# A minibinder on the sheet face of ribosomal protein bS6

The binder covers a face of β-strands and the neighboring loops on small ribosomal subunit protein bS6 from Chloroflexota. Hydrophobic and aromatic side chains fill the middle of this surface, and several arginines line its edges.

Target sequence, possibly one domain of the protein: MRNYELTVIVSPEVEEEALEGAIDKVKQFVAAGGGQVTNVDIWGRRRLAYPIRKHLEGYYAVIQAQISQEALPELERNLKLSEDVIRYLLVRLDA

Starting binder, 85 residues: NSGLSAEERHRKAKKVARKLRKVLEALKKRKSPEEKERALEVFRELVNKYFSDDQVELLEHVFEKVKDDDEGLIPLISFAISLVE

Predicted structure:
């Protein structure tokens, strides 16, 4: 298990009331690989300098988690297949 | 940036993507610590010049956490490219 920070940008087509559910699915992707989410910081609706799927806004969330290296390929596969997550950034932090 | 037309934003995005790819290549091909520092300086200049304040806040947050580690820097710069594509 290593410390990671996962940033997600959620589609603005996701209704605000459904945002928590979309983030919960991302947390479930982490948990499915045996990982543990340790913090979720929802930054909210933020401007994009350049359109993504014709939208100039998205919901930003920053997630801290402990994830095994072996679980990373499946986690990234799930993030790439998600219709709600339009971009993600996964970085390892030094513990 | 509401001050630019859609066509102008598209042209600017392509220019920014090309510049960021050059930074990524320079980082990967560097032969000295000085070349790394120069590549990262250019990255931060591009981020501050061409991205929204909200995106700069996020990108700087991550940069401060990964600036000493190529395994974090490469995904960060690639992510920045993905924000303009």
């Amino acid at each position: 298990m290593r410390n990671y920070e996962l940033t997600v940008i959620v589609s603005p087509e996701v209704e605000e009331e459904a945002l928590e559910g979309a983030i919960d699915k991302v947390k479930q992707f982490v948990a499915a690989g045996g990982g543990q989410v340790t913090n979720v910081d929802i930054w909210g609706r933020r401007r994009l300098a350049y359109p993504i799927r014709k939208h100039l806004e998205g919901y930003y969330a920053v997630i801290q988690a402990q994830i095994s290296q072996e679980a990373l390929p499946e986690l990234e596969r799930n993030l790439k297949l998600s219709e709600d997550v339009i971009r993600y950034l996964l970085v390892r932090l030094d513990a | 940036n509401s001050g630019l037309s859609a066509e102008e934003r598209h042209r600017k995005a392509k220019k920014v993507a090309r510049k960021l790819r050059k930074v990524l290549e320079a980082l990967k091909k560097r032969k000295s610590p000085e070349e790394k520092e120069r590549a990262l300086e250019v990255f931060r200049e591009l981020v501050n010049k061409y991205f929204s304040d909200d995106q700069v806040e996020l990108l700087e947050h991550v940069f401060e956490k990964v600036k000493d580690d190529d395994e974090g820097l490469i995904p960060l710069i690639s992510f920045a490219i993905s924000l303009v594509e």

The structures and binding effects described here may be plausible, but all are computed and none is measured.

At the start, binder helix 3 crosses the target's strands near W43, Y60 and V91, while helix 4 lies against target R87, Y88 and L89. Helices 1, 2 and 4 gather around Y50 in a target loop. Each mutant is built on and compared with the parent, meaning the best design up to that point. All replacements are in the binder.

## The loop after helix 2, and helix 4

For the binder carrying A13G+S52T+E85Q, association with the target is predicted to be favored over the starting design. Loop residue S52 hydrogen-bonds to the backbone of target R47; T52 gives up that bond and rests against target L48 and A49, a nonpolar setting that may suit its extra methyl group. G13 in helix 1 loses most of alanine's contact with target Y50, and terminal Q85 keeps the backbone hydrogen bond to target R87. The gain cannot be assigned to one replacement, and all three pass into the new parent.

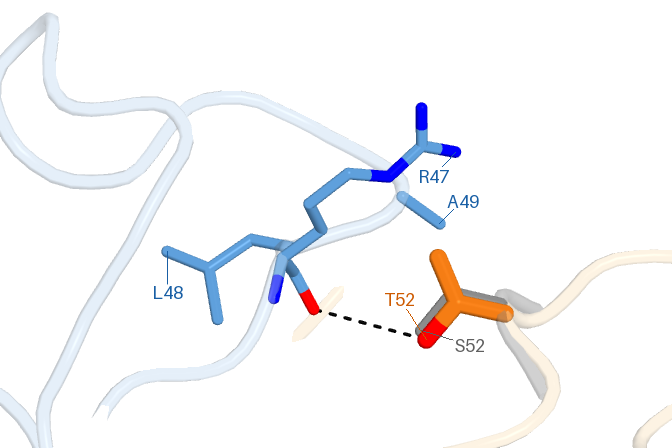
S52T beside target R47, L48 and A49, with the old side chain gray, the new one orange and target residues blue. Dashes in these pictures mark polar contacts in a single prediction; some don't hold up in repeat predictions, and the text doesn't count them.

Should the binder carry D69E+L76P+F79P, its predicted affinity falls steeply. No reliable pose emerges. In the parent, loop residue D69 pairs with target R92, L76 grazes target L89, and F79 lies on target Y88 and L89. Two prolines probably disrupt helix 4, since proline cannot donate a backbone hydrogen bond, and one also removes an aromatic contact.

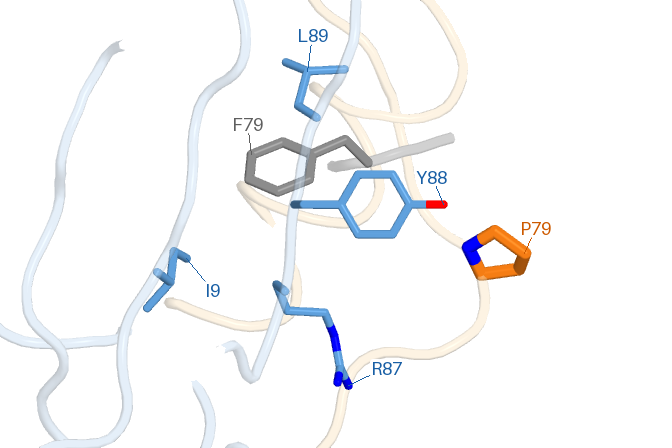
F79P, laid onto the parent's pose, with target I9, R87, Y88 and L89.

Swap in K12I+P75L+V84A and the mutant ends up a much weaker binder in the prediction. I12 in helix 1 loses lysine's faint contact with target Y50. In helix 4, L75 only skims target L89 and L90, much as proline does, and A84 leaves target Y50 to brush target R53. The binder shifts, breaking polar links to target A49, R87 and R92. This mutant alone cannot show which replacement causes the movement.

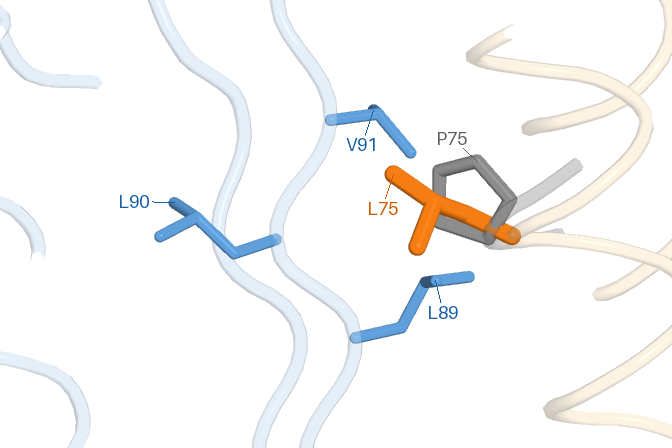
P75L next to target L89, L90 and V91.

The sequence containing Q85F is predicted to bind more loosely than the parent. The terminal residue still hydrogen-bonds to target R87 through the backbone, so a lost bond is not the explanation. The ring finds nothing to pack against, and may simply be a poor match for a polar edge.

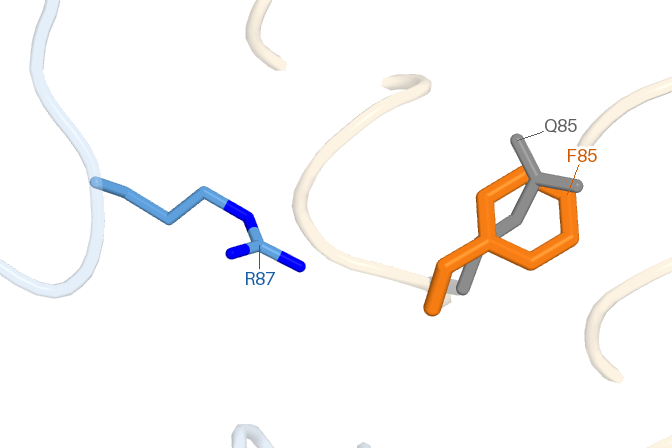
Q85F beside target R87.

## Helices 3 and 4 across the strands

If the binder takes on D54S+E57Y+L83W, its engagement with the target is expected to be severely impaired. The complex cannot be modelled with confidence. In the parent's helix 3, D54 forms a salt bridge with target R46 and E57 leans on target W43; in helix 4, L83 lightly touches target I9, Y50, I52 and R87. Removing two acids near an arginine-rich edge could be costly, as could fitting tryptophan into leucine's space.

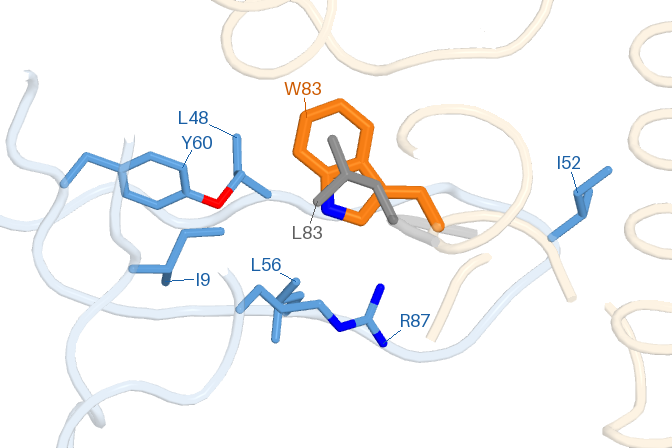
L83W among target I9, L48, I52, L56, Y60 and R87.

The next mutant is P75M+F79L+L83A, and its predicted binding is greatly diminished. Again there is no trustworthy pose. All three positions face the target from helix 4, with P75 just reaching target L89, L90 and V91. Shrinking both F79 and L83 plausibly leaves too little hydrophobic bulk against the strands, although their effects are not separated.

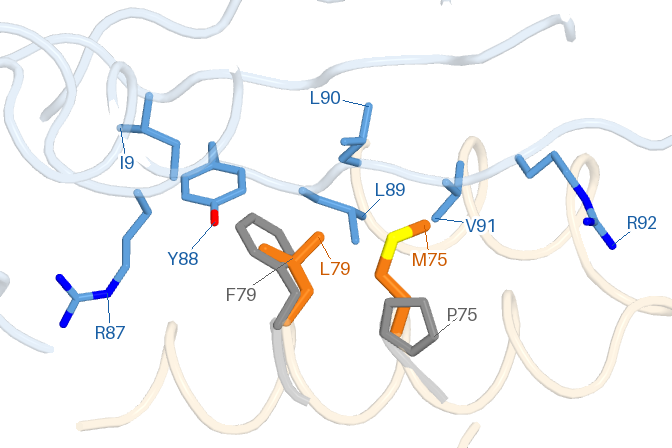
F79L and P75M, laid onto the parent's pose, with target I9 and R87 through R92.

With P75L alone, the computed association is on par with the parent's. Leucine settles against target V91, which proline only grazes, while binder E71 loses its salt bridge to target R92. The two changes may offset each other, and the parent keeps proline. P75L by itself therefore does not account for the large predicted loss with K12I+P75L+V84A.

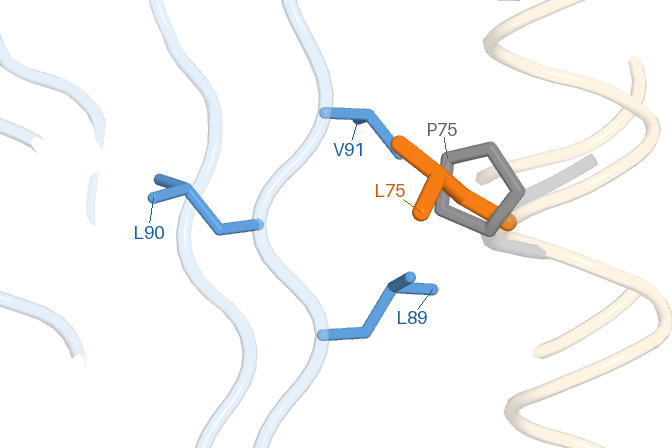
P75L against target L89, L90 and V91.

## Position 52 and helix 3

Should the binder carry L4E+T52S+D69N, its affinity is predicted to fall. Position 4, near the N-terminus, stays clear of the target. S52 regains its hydrogen bond to the backbone of target R47 but loses contact with target L48. N69 trades the salt bridge to target R92 for a hydrogen bond to target D94, ending a close approach of like charges. The result fits a preference for threonine at 52, but the other replacements could equally be responsible.

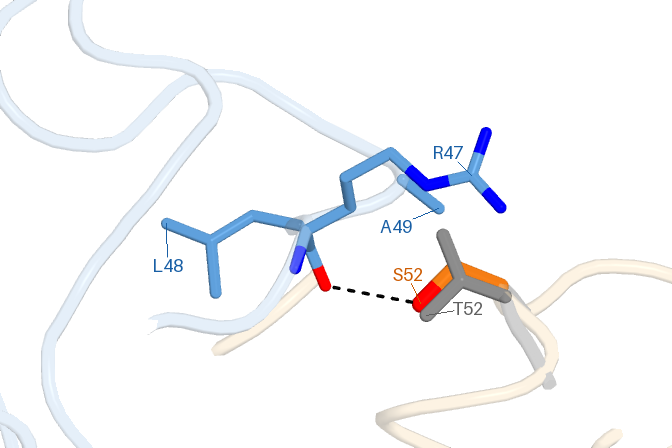
T52S beside target R47, L48 and A49.

Swap in V62T and the mutant is expected to bind about as well as the parent. Threonine has nearly the shape of valine and sits on the same target residues, L89 and V91. Shape may matter more than strict hydrophobicity at this helix 3 position. With no gain, valine stays.

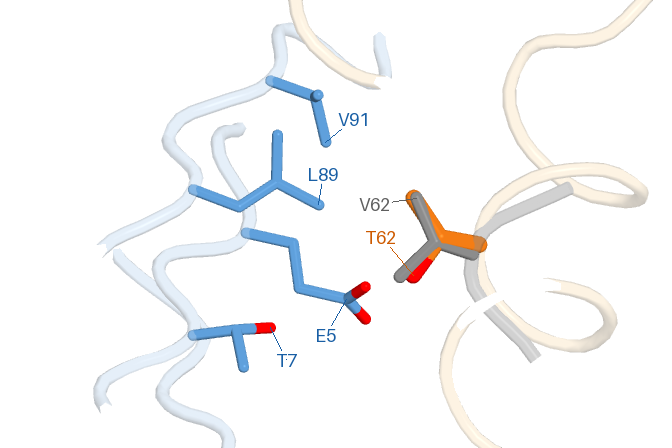
V62T with target E5, T7, L89 and V91.

The sequence containing N1Q+D54K+Q55W binds far more loosely in the model. Position 1 makes no lasting contact either way. K54 loses the salt bridge to target R46 and only brushes target Y60. W55 keeps glutamine's hydrogen bond to the backbone of target A49 and adds packing on target I9, P51 and L56, but the binder shifts and its S82 lets go of target R87. Charge reversal near the arginine and the larger ring are both plausible causes.

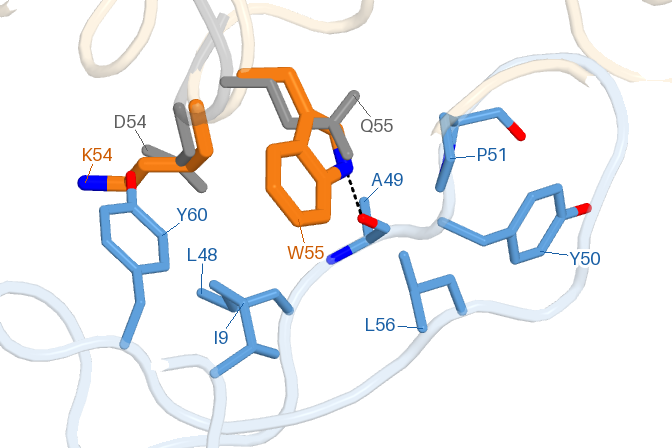
Q55W and D54K with target I9, L48 through P51, L56 and Y60.

If the binder takes on T52D, its predicted engagement is badly impaired. Aspartate gains a salt bridge with target R47 and still meets target A49, but loses threonine's contact with target L48. A carboxylate may be expensive to desolvate against this partly nonpolar loop, even with an arginine to pair with.

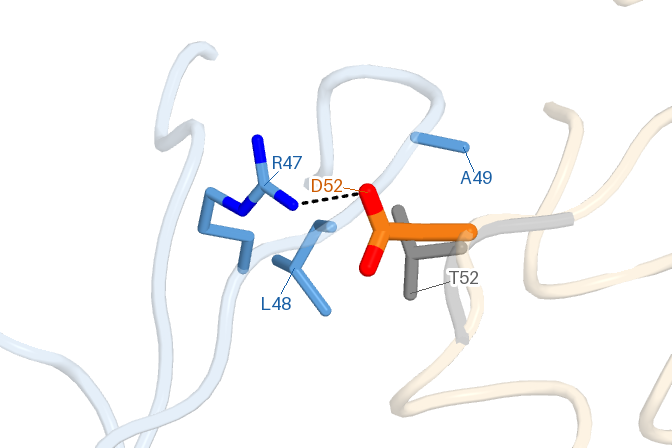
T52D beside target R47, L48 and A49.

## The binder's C-terminal end

Here V84R is examined, and it sharply diminishes predicted binding. Valine, at the end of helix 4, packs against target Y50, whereas arginine makes only glancing contact with target A49 and Y50. Binder T52 also loses touch with target L48. A long, charged side chain seems ill suited to this spot beside the tyrosine ring.

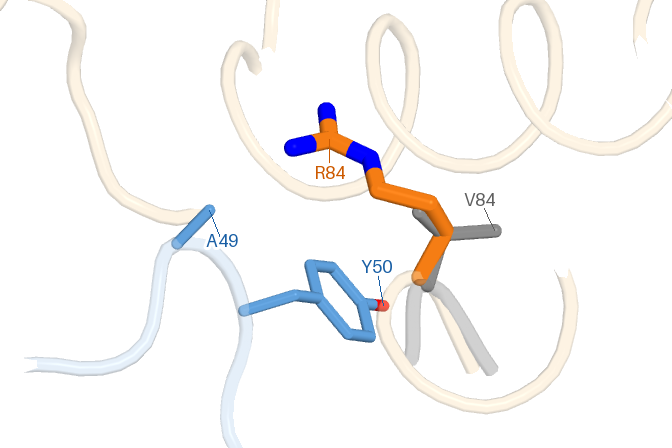
V84R next to target A49 and Y50.

For the binder carrying D54N+E71Y+L83I, association is predicted to be strongly disfavored relative to the parent. N54 reduces the salt bridge with target R46 to a hydrogen bond, and Y71 in helix 4 lies along target R92 without glutamate's charge pairing. I83 packs more closely than leucine on target I52 and R87, yet binder Q85 loses its bond to that arginine. Giving up two salt bridges may outweigh the added packing.

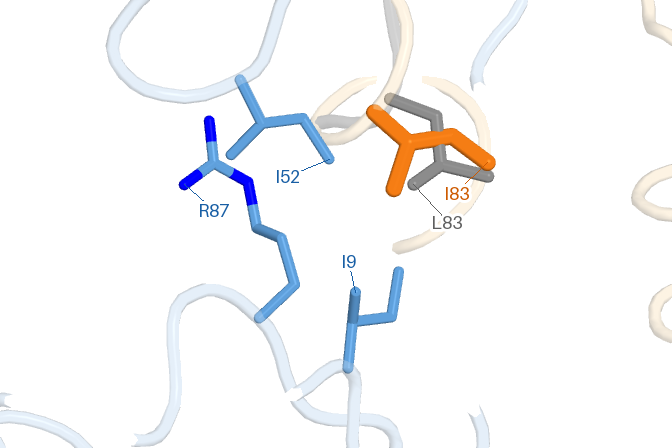
L83I with target I9, I52 and R87.

Should the binder carry L27F+K29R+Q85E, its computed affinity falls. Positions 27 and 29 in helix 1 have no steady target contact before or after. E85 loses the backbone hydrogen bond to target R87 and hardly reaches that residue. This hints that glutamine is preferable, but glutamate does make the bond in the starting design, and the helix 1 replacements could act through the fold.

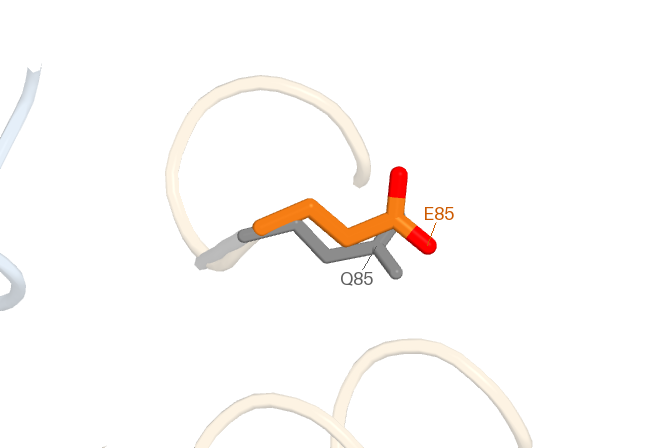
Q85E, with no target residue close enough to be drawn.

## Around the target's Y50 loop

Swap in R9F and predicted binding stays much like the parent's. Arginine in helix 1 rests on target P51, and phenylalanine reaches both target Y50 and P51. The ring is accommodated, but the wider contact brings no evident benefit, so the parent retains arginine.

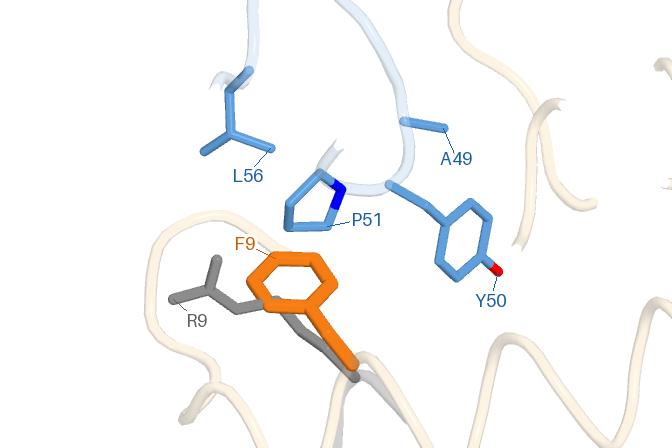
R9F with target A49, Y50, P51 and L56.

The sequence containing V84A alone is predicted to bind more tightly, and becomes the parent. Alanine still packs on target Y50, and binder K12 and F51 now do so too, although binder T52 loses contact with target L48. The smaller side chain may let the binder close around the ring, which also fits the poor result with arginine. The earlier loss with K12I+P75L+V84A thus points to K12I or to the combination.

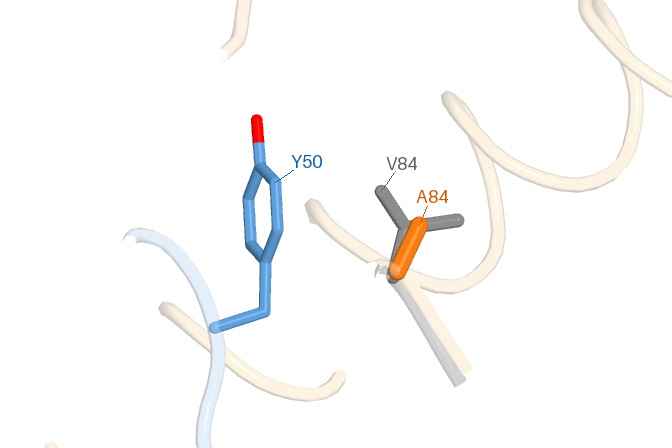
V84A against target Y50.

If the binder takes on R9K+S82N+L83F, its engagement is expected to be greatly impaired. The prediction settles on no dependable pose. In this parent, R9 hydrogen-bonds to the backbone of target A49 and lies on target P51 and L56, while S82 in helix 4 makes a backbone hydrogen bond with target R87. No single cause is isolated, but every mutant that replaces L83 has a large predicted loss, making it a suspect.

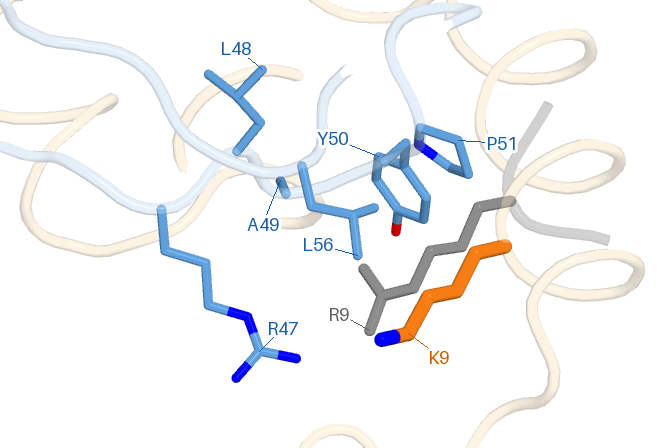
R9K with target R47 through P51 and L56.

Here K12L+E37Q+V62T is examined, and predicted binding is essentially unaffected. L12 takes over lysine's packing on target Y50, suggesting that a nonpolar chain is enough there. Position 37 in helix 2 stays away from the target. T62 again sits on target L89 and V91, while neighboring binder H61 loses contact with target E5 at no evident net cost. The parent is unchanged.

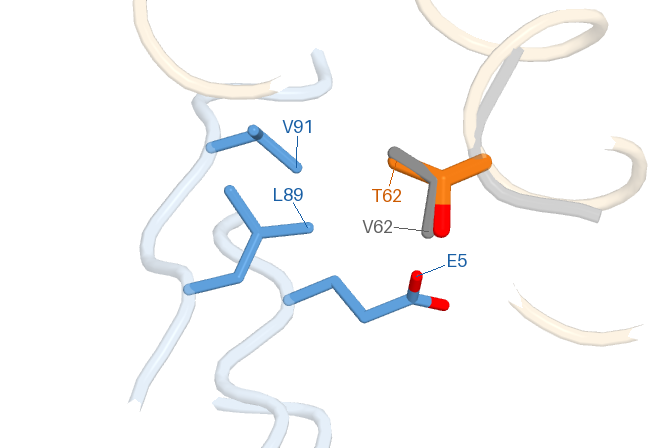
V62T with target E5, L89 and V91.

## What the bS6 surface favors

The best design carries A13G+S52T+V84A+E85Q. It has a confidently modelled interface and is predicted to bind far better than the starting design.

Its sequence: NSGLSAEERHRKGKKVARKLRKVLEALKKRKSPEEKERALEVFRELVNKYFTDDQVELLEHVFEKVKDDDEGLIPLISFAISLAQ

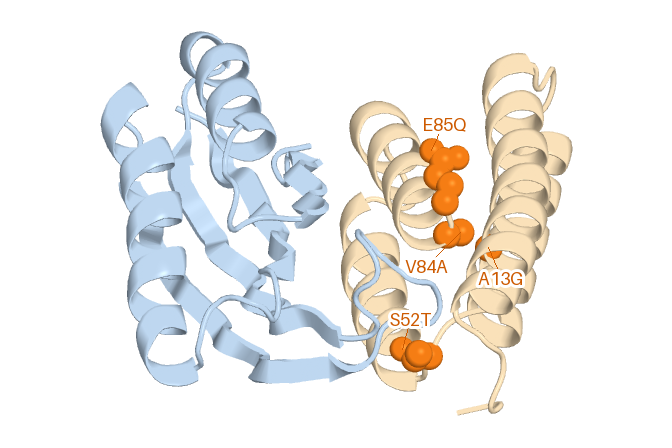
The whole final complex, with the target pale blue, the binder pale orange and side chains that differ from the start as orange spheres.

The predictions favor a binder that wraps target Y50 closely, with alanine at 84, the F51 ring, and lysine or apparently leucine at 12. Arginine at 84 is strongly disfavored. At 52 they favor a small, neutral residue, with threonine in the best design and aspartate to be avoided. At 85, glutamine is preferred over phenylalanine and perhaps glutamate.

Over the strands, the modelled interface relies on hydrophobic packing: binder L58 on target T7, W43 and Y60, binder V62 and V66 on target V91, and binder F79 on target Y88 and L89. L58 and V66 are never varied. Threonine is tolerated at 62, as are leucine at 75 and phenylalanine at 9 by the target loop, all without predicted gain.

The predictions also favor keeping F79 and L83, the backbone hydrogen bonds to target R87, and an acid at 54 facing target R46, though this evidence comes from combined replacements. They argue against new prolines in helix 4, and against adding bulk or charge merely to make another contact.